Scientist: The target is Transcription activator effector binding protein.

Target sequence: MEIKENQELIMENVLSFRGKVTQQQMQDEMMKIGEVIQRIGVQKNGPLTTATFSVEEGSLGQVMDVEILVPLNKRVELPASYTFKPMIKVVHALRARHIGNPAMLPNTINALNDYIVKNNVQVITATYNVIVKDAIREDDVNDMIVDIYLGCNSNNPI

Starting binder: MILFIKFFYDFLKNIYQSPDYKEIKKRFEEAKKNGEDLDEVYKEYLESGDPEEGAFAFFAYIEFSNS

Predicted structure:
Amino acid sequence: MEIKENQELIMENVLSFRGKVTQQQMQDEMMKIGEVIQRIGVQKNGPLTTATFSVEEGSLGQVMDVEILVPLNKRVELPASYTFKPMIKVVHALRARHIGNPAMLPNTINALNDYIVKNNVQVITATYNVIVKDAIREDDVNDMIVDIYLGCNSNNPI
Amino acid sequence: MILFIKFFYDFLKNIYQSPDYKEIKKRFEEAKKNGEDLDEVYKEYLESGDPEEGAFAFFAYIEFSNS
């Protein structure tokens, strides 16, 4: 587990979806995004990123308030259900790299907690989960790599 | 299919089924309503050193700091 400070997450020409979704709705939306990108004739230009704002138990099961972020290779007009963002920049960030099974995410989170307290960090953003490498099959979870970014207040004590 | 998303939802489901998380979330919600400093509430939970309580506090802190 490695935590790095003073990192930046930069994405350009971003397709953004924002909504409250169940797991199935999230997967359906990611499929729809893939179809839009193909139909318009642009290319994904970096890892898929999600921002998580809240998670609740709703009438439809687990519901996340999320943003799905897909960097593209150029500026394009998007369907009305998506927002084009020329740039997303998360600065002064903590980055934690999680390698392997997401069931071990508590270890990564506790490392972030320890870092935040030790260094008096003020987190000012949602979590940004950069899917650097997804598993193709459930048997291959050890191949997964997810970077967790937290944007922080720039507190530089003199 | 994005397998990370499936596993992430499974992970969060286990957290949100914990009675302790519901109490921590309620504390953060009340703190936000009352104008309390959420950073201080978060730090108080981390003083216990309990890893599961810390994970619960982390997700509640992020949620209510951005809501």

Colleague: Every structure and outcome here is a computational prediction, not a laboratory measurement.

Scientist: What does I2→Q do? This binder loop residue touches target M30, with a backbone hydrogen bond to Q27.

Colleague: It is expected to reduce affinity. No reliable binding arrangement emerges, though polar glutamine may simply suit the greasy methionine less well.

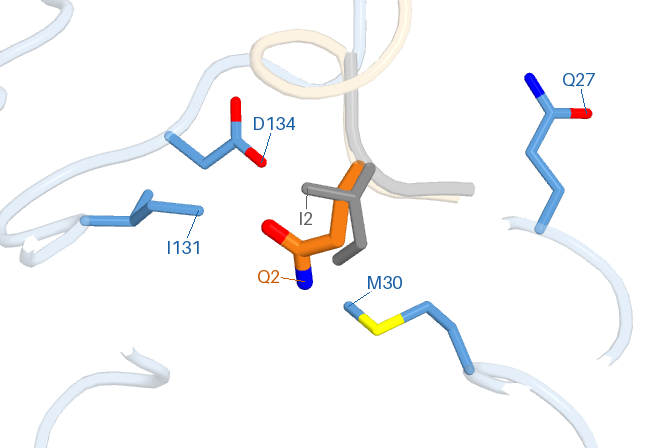
I2→Q near target Q27 and M30, with the old side chain gray, the new one orange and target residues blue. Each close-up shows one of several predicted models, with close polar atoms joined by dashes; the description keeps to bonds found in a majority of the models.

Scientist: And S65→Q, in helix 4, where serine makes no lasting target contact?

Colleague: Affinity is expected to rise greatly, making this the current lead. Q65 hydrogen-bonds to the backbone of target V123, probably because its longer side chain spans a gap serine cannot.

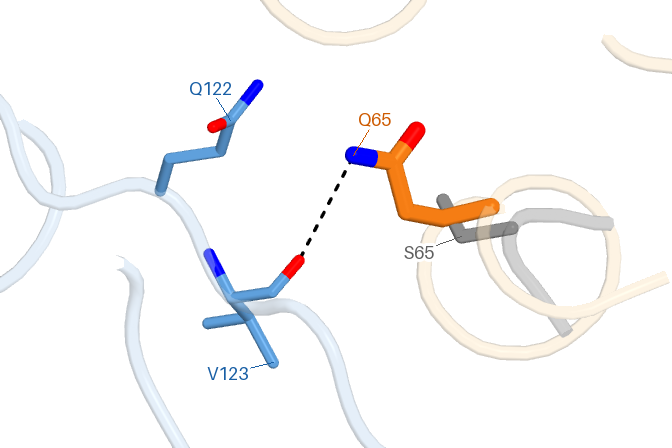
S65→Q beside target Q122 and V123.

Scientist: In that helix, G54 makes a backbone hydrogen bond to target N113. What about G54→R?

Colleague: That replacement is expected to reduce affinity sharply. The binder's placement becomes uncertain; plausibly, such a close approach leaves no room for arginine.

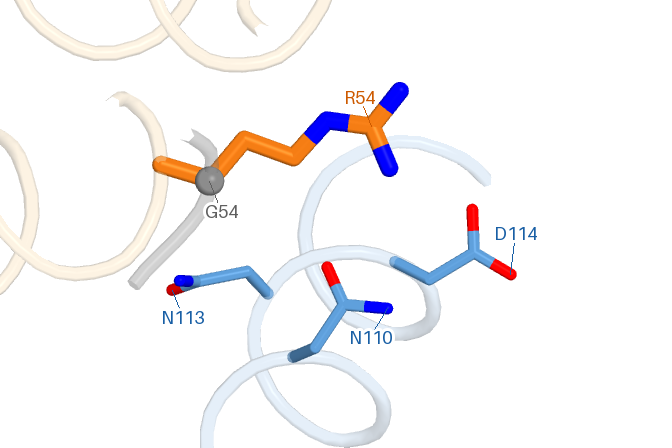
G54→R near target N110, N113 and D114.

Scientist: Nearby, binder F58 rests against target I109, N113, T127 and L150. How does F58→W fare?

Colleague: A large loss of affinity is expected, with no dependable structure to inspect. This largely hydrophobic pocket may be too tight for tryptophan.

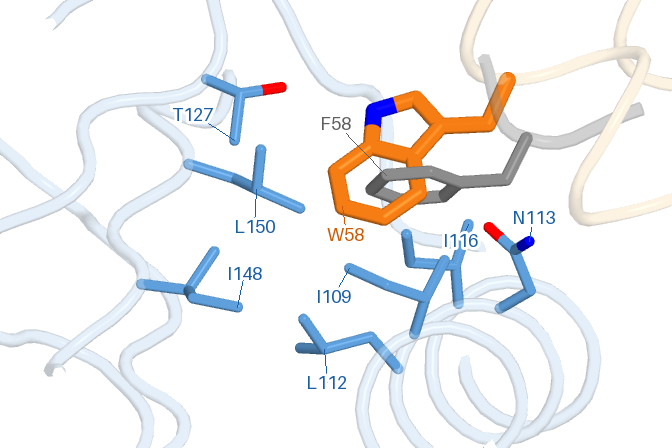
F58→W among target I109, N113, T127 and L150.

Scientist: What about Y16→N in helix 1, where tyrosine touches target V55?

Colleague: Expected affinity hardly changes, so the current lead stays. N16 touches target V55, E56 and Q62 and hydrogen-bonds to the E56 backbone. Binder F8 and F11 lose contact with target L105, perhaps offsetting the gains.

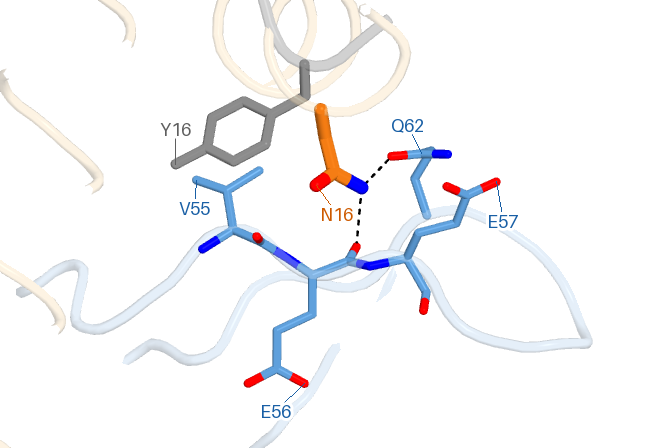
Y16→N beside target V55, E56 and Q62.

Scientist: Suppose the step is Y16→W/E63→R, changing that tyrosine and the helix 4 glutamate lying against target S54?

Colleague: Together they are expected to reduce affinity greatly. The binder has no convincing placement, and this step cannot separate added bulk from charge reversal.

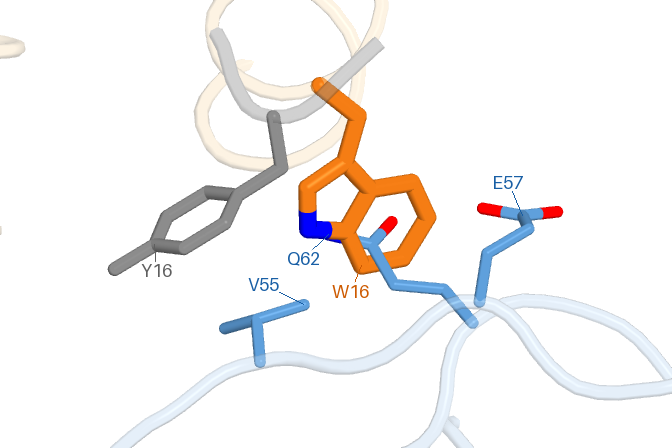
Y16→W, overlaid on the earlier design's pose, near target V55, E57 and Q62.

Scientist: In helix 3, L46 meets target N113 and V117. What happens with L46→M?

Colleague: Predicted affinity falls steeply. There are no trustworthy contacts to explain it, although a longer, unbranched side chain might fit this surface poorly.

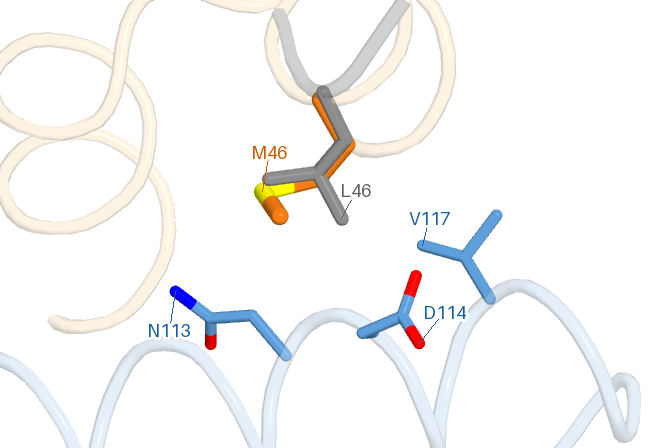
L46→M near target N113, D114 and V117.

Scientist: And F58→S/E63→W, replacing the binder's pocket phenylalanine and its contact with target S54?

Colleague: The pair is expected to reduce affinity severely. The binder shifts: S58 only grazes target M30, M31 and G34, while W63 lies against a patch including M30, I33 and V70 and hydrogen-bonds to the M30 backbone. Either replacement could drive the move.

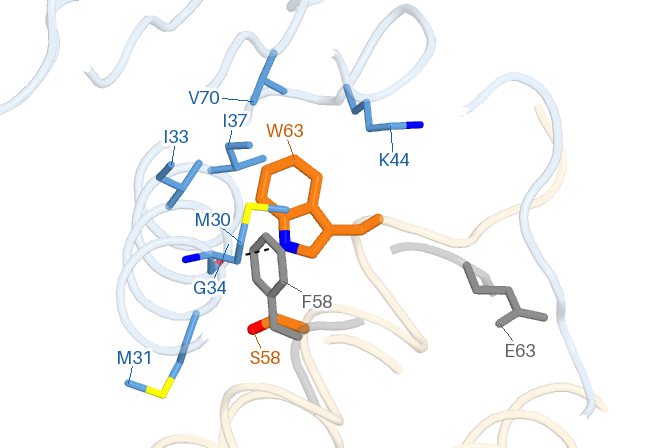
F58→S/E63→W near target M30, I33 and V70, with the old binder overlaid on the new pose.

Scientist: What of F59→L? That helix 4 ring leans on target I109.

Colleague: Much lower affinity is expected, and the binding arrangement is unresolved. Leucine is hydrophobic too, so the ring's shape or reach probably matters.

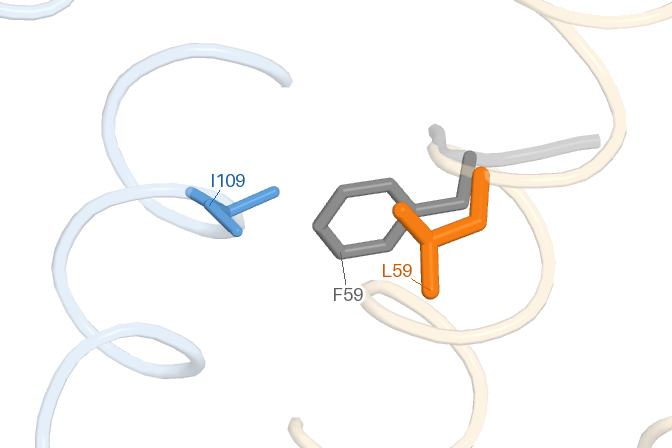
F59→L beside target I109.

Scientist: F8, in helix 1, touches target L105. How does F8→D/F58→Q do, changing the pocket residue too?

Colleague: It is expected to reduce affinity greatly, leaving no credible placement. Burying charged or polar groups against hydrophobic surfaces is probably costly, but neither replacement is isolated.

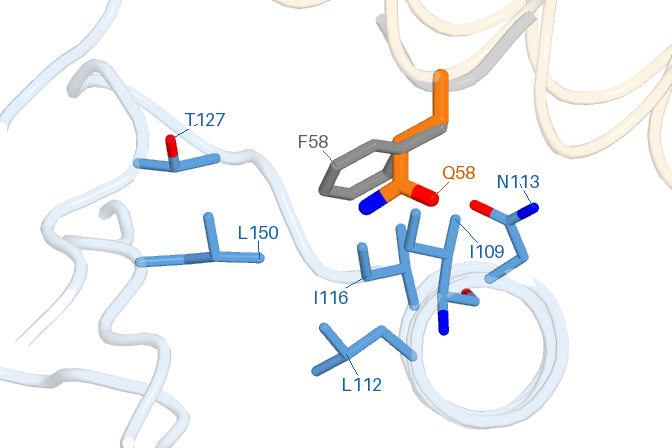
F58→Q, overlaid on the earlier design's pose, among target I109, T127 and L150.

Scientist: Consider L3→Y/L46→V. L3 starts helix 1, touching target A135, R137 and E138, with a backbone hydrogen bond to D134. Binder L46 meets target N113 and V117.

Colleague: This step is expected to enhance affinity, and both replacements join the current lead. Y3 keeps those contacts and adds target I136, while V46 keeps leucine's partners. The ring may cover the target loop better, or valine may fit more snugly; their shares are unknown.

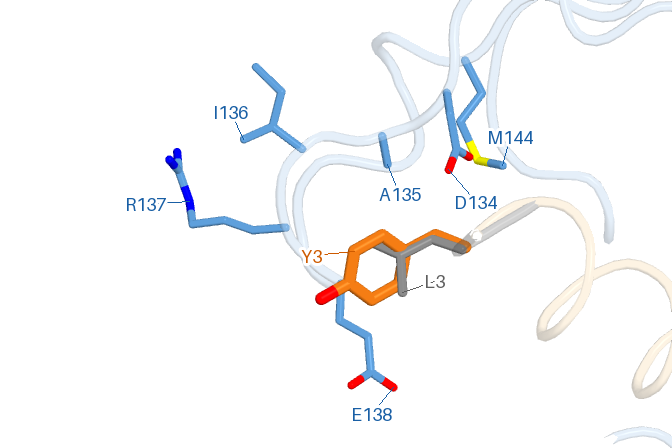
L3→Y along target D134 through E138.

Scientist: What does Y16→W do alone, at the contact with target V55?

Colleague: Expected affinity drops sharply. W16 merely brushes target Q62, and binder F4 loses target P102. The double ring seems too bulky here, which might also account for the earlier result with E63→R.

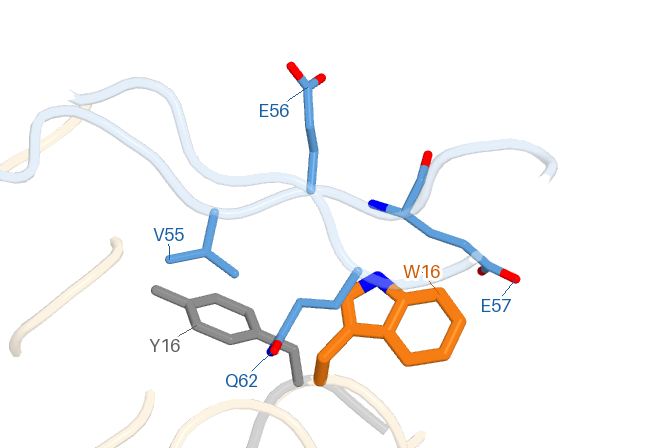
Y16→W near target V55 and Q62.

Scientist: And Y9→F? This helix 1 tyrosine hydrogen-bonds to the backbone of target V21 and touches T22, Q23, M26 and M64.

Colleague: Affinity is expected to stay about level, so Y9 remains. Phenylalanine loses the hydrogen bond but retains the packing, suggesting that the ring matters more than its hydroxyl.

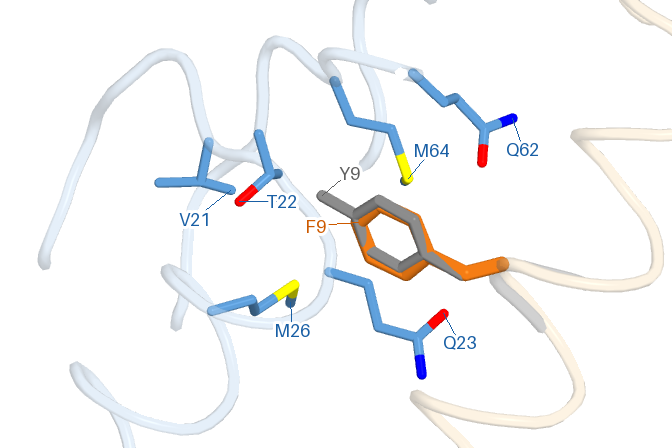
Y9→F among target V21, T22, Q23, M26 and M64.

Scientist: In helix 4, A55 only skims target I109, N110 and N113. What follows from A55→V?

Colleague: Enhanced affinity is expected, and this becomes the current lead. Valine nestles against target P106 and I109, its extra methyl groups probably filling a small hydrophobic gap.

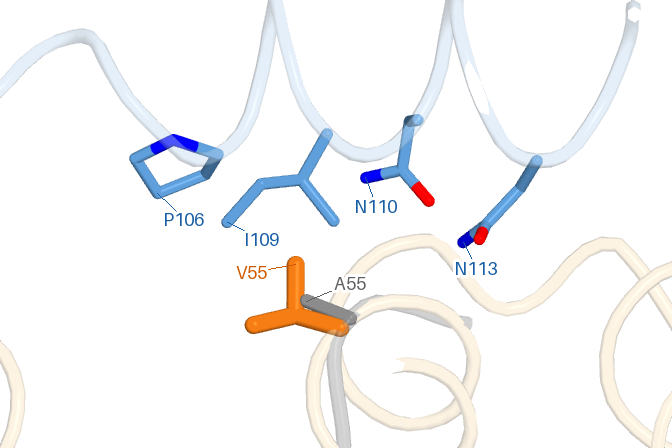
A55→V beside target P106 and I109.

Scientist: How about V55→E/Y61→V? That changes the same valine and binder Y61, which touches target V123 and hydrogen-bonds to its backbone.

Colleague: The combination is expected to reduce affinity. Binder E55 still reaches target P106 and I109, but V61 has no stable contact. Charge against a nonpolar patch, the lost tyrosine interactions, or both could be responsible.

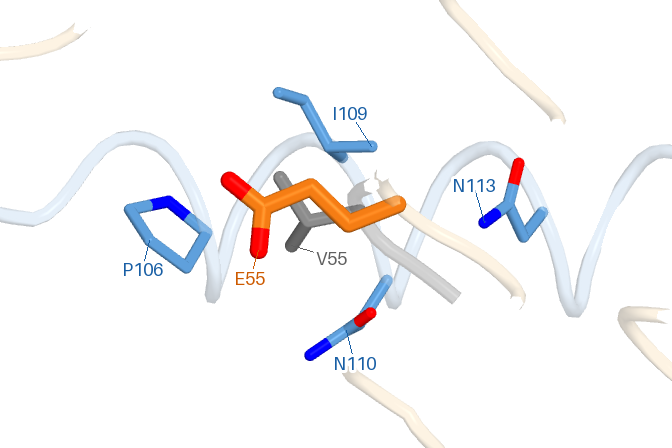
Binder V55→E near target P106 and I109.

Scientist: And F4→Y? In helix 1, F4 sits against target N129, I131 and V146, with a backbone hydrogen bond to D134.

Colleague: Little change in affinity is expected, so F4 stays. Tyrosine trades target N129 for P102 and keeps the rest, apparently an even exchange.

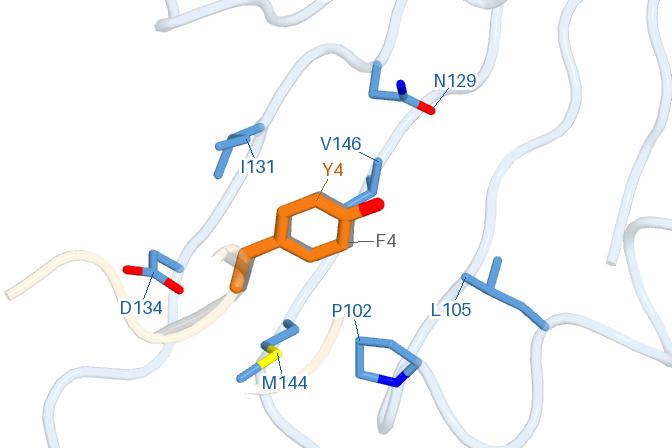
F4→Y among target P102, N129, I131, D134 and V146.

Scientist: Which design comes out best overall?

Colleague: The one carrying L3→Y/L46→V/A55→V/S65→Q, which together are expected to enhance affinity greatly over the start.

Its sequence: MIYFIKFFYDFLKNIYQSPDYKEIKKRFEEAKKNGEDLDEVYKEYVESGDPEEGVFAFFAYIEFQNS

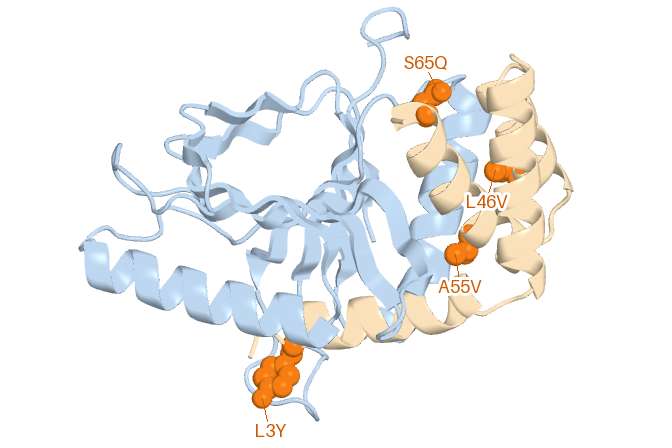
The final complex, with the target pale blue, the binder pale orange and side chains that differ from the start as orange spheres.

Scientist: So what does this target want from a binder?

Colleague: The predictions favor closely fitted hydrophobic side chains on helices 1 and 4, edged by hydrogen bonds to the target's backbone. In helix 4, that means phenylalanine at 58 and 59 around target I109, glycine at 54, valine at 55, and glutamine at 65 reaching target V123. Binder Y61 is probably worth keeping too.

Toward the binder's N-terminus, they favor isoleucine at 2 and accept either phenylalanine or tyrosine at 4 and 9, and tyrosine or asparagine at 16. Y3 and V46 are supported only as a pair.

They disfavor tryptophan at 16 or 58, arginine at 54 and, mostly from paired replacements, polar groups facing hydrophobic patches. Even conservative choices, such as methionine at 46 or leucine at 59, can carry a large predicted cost.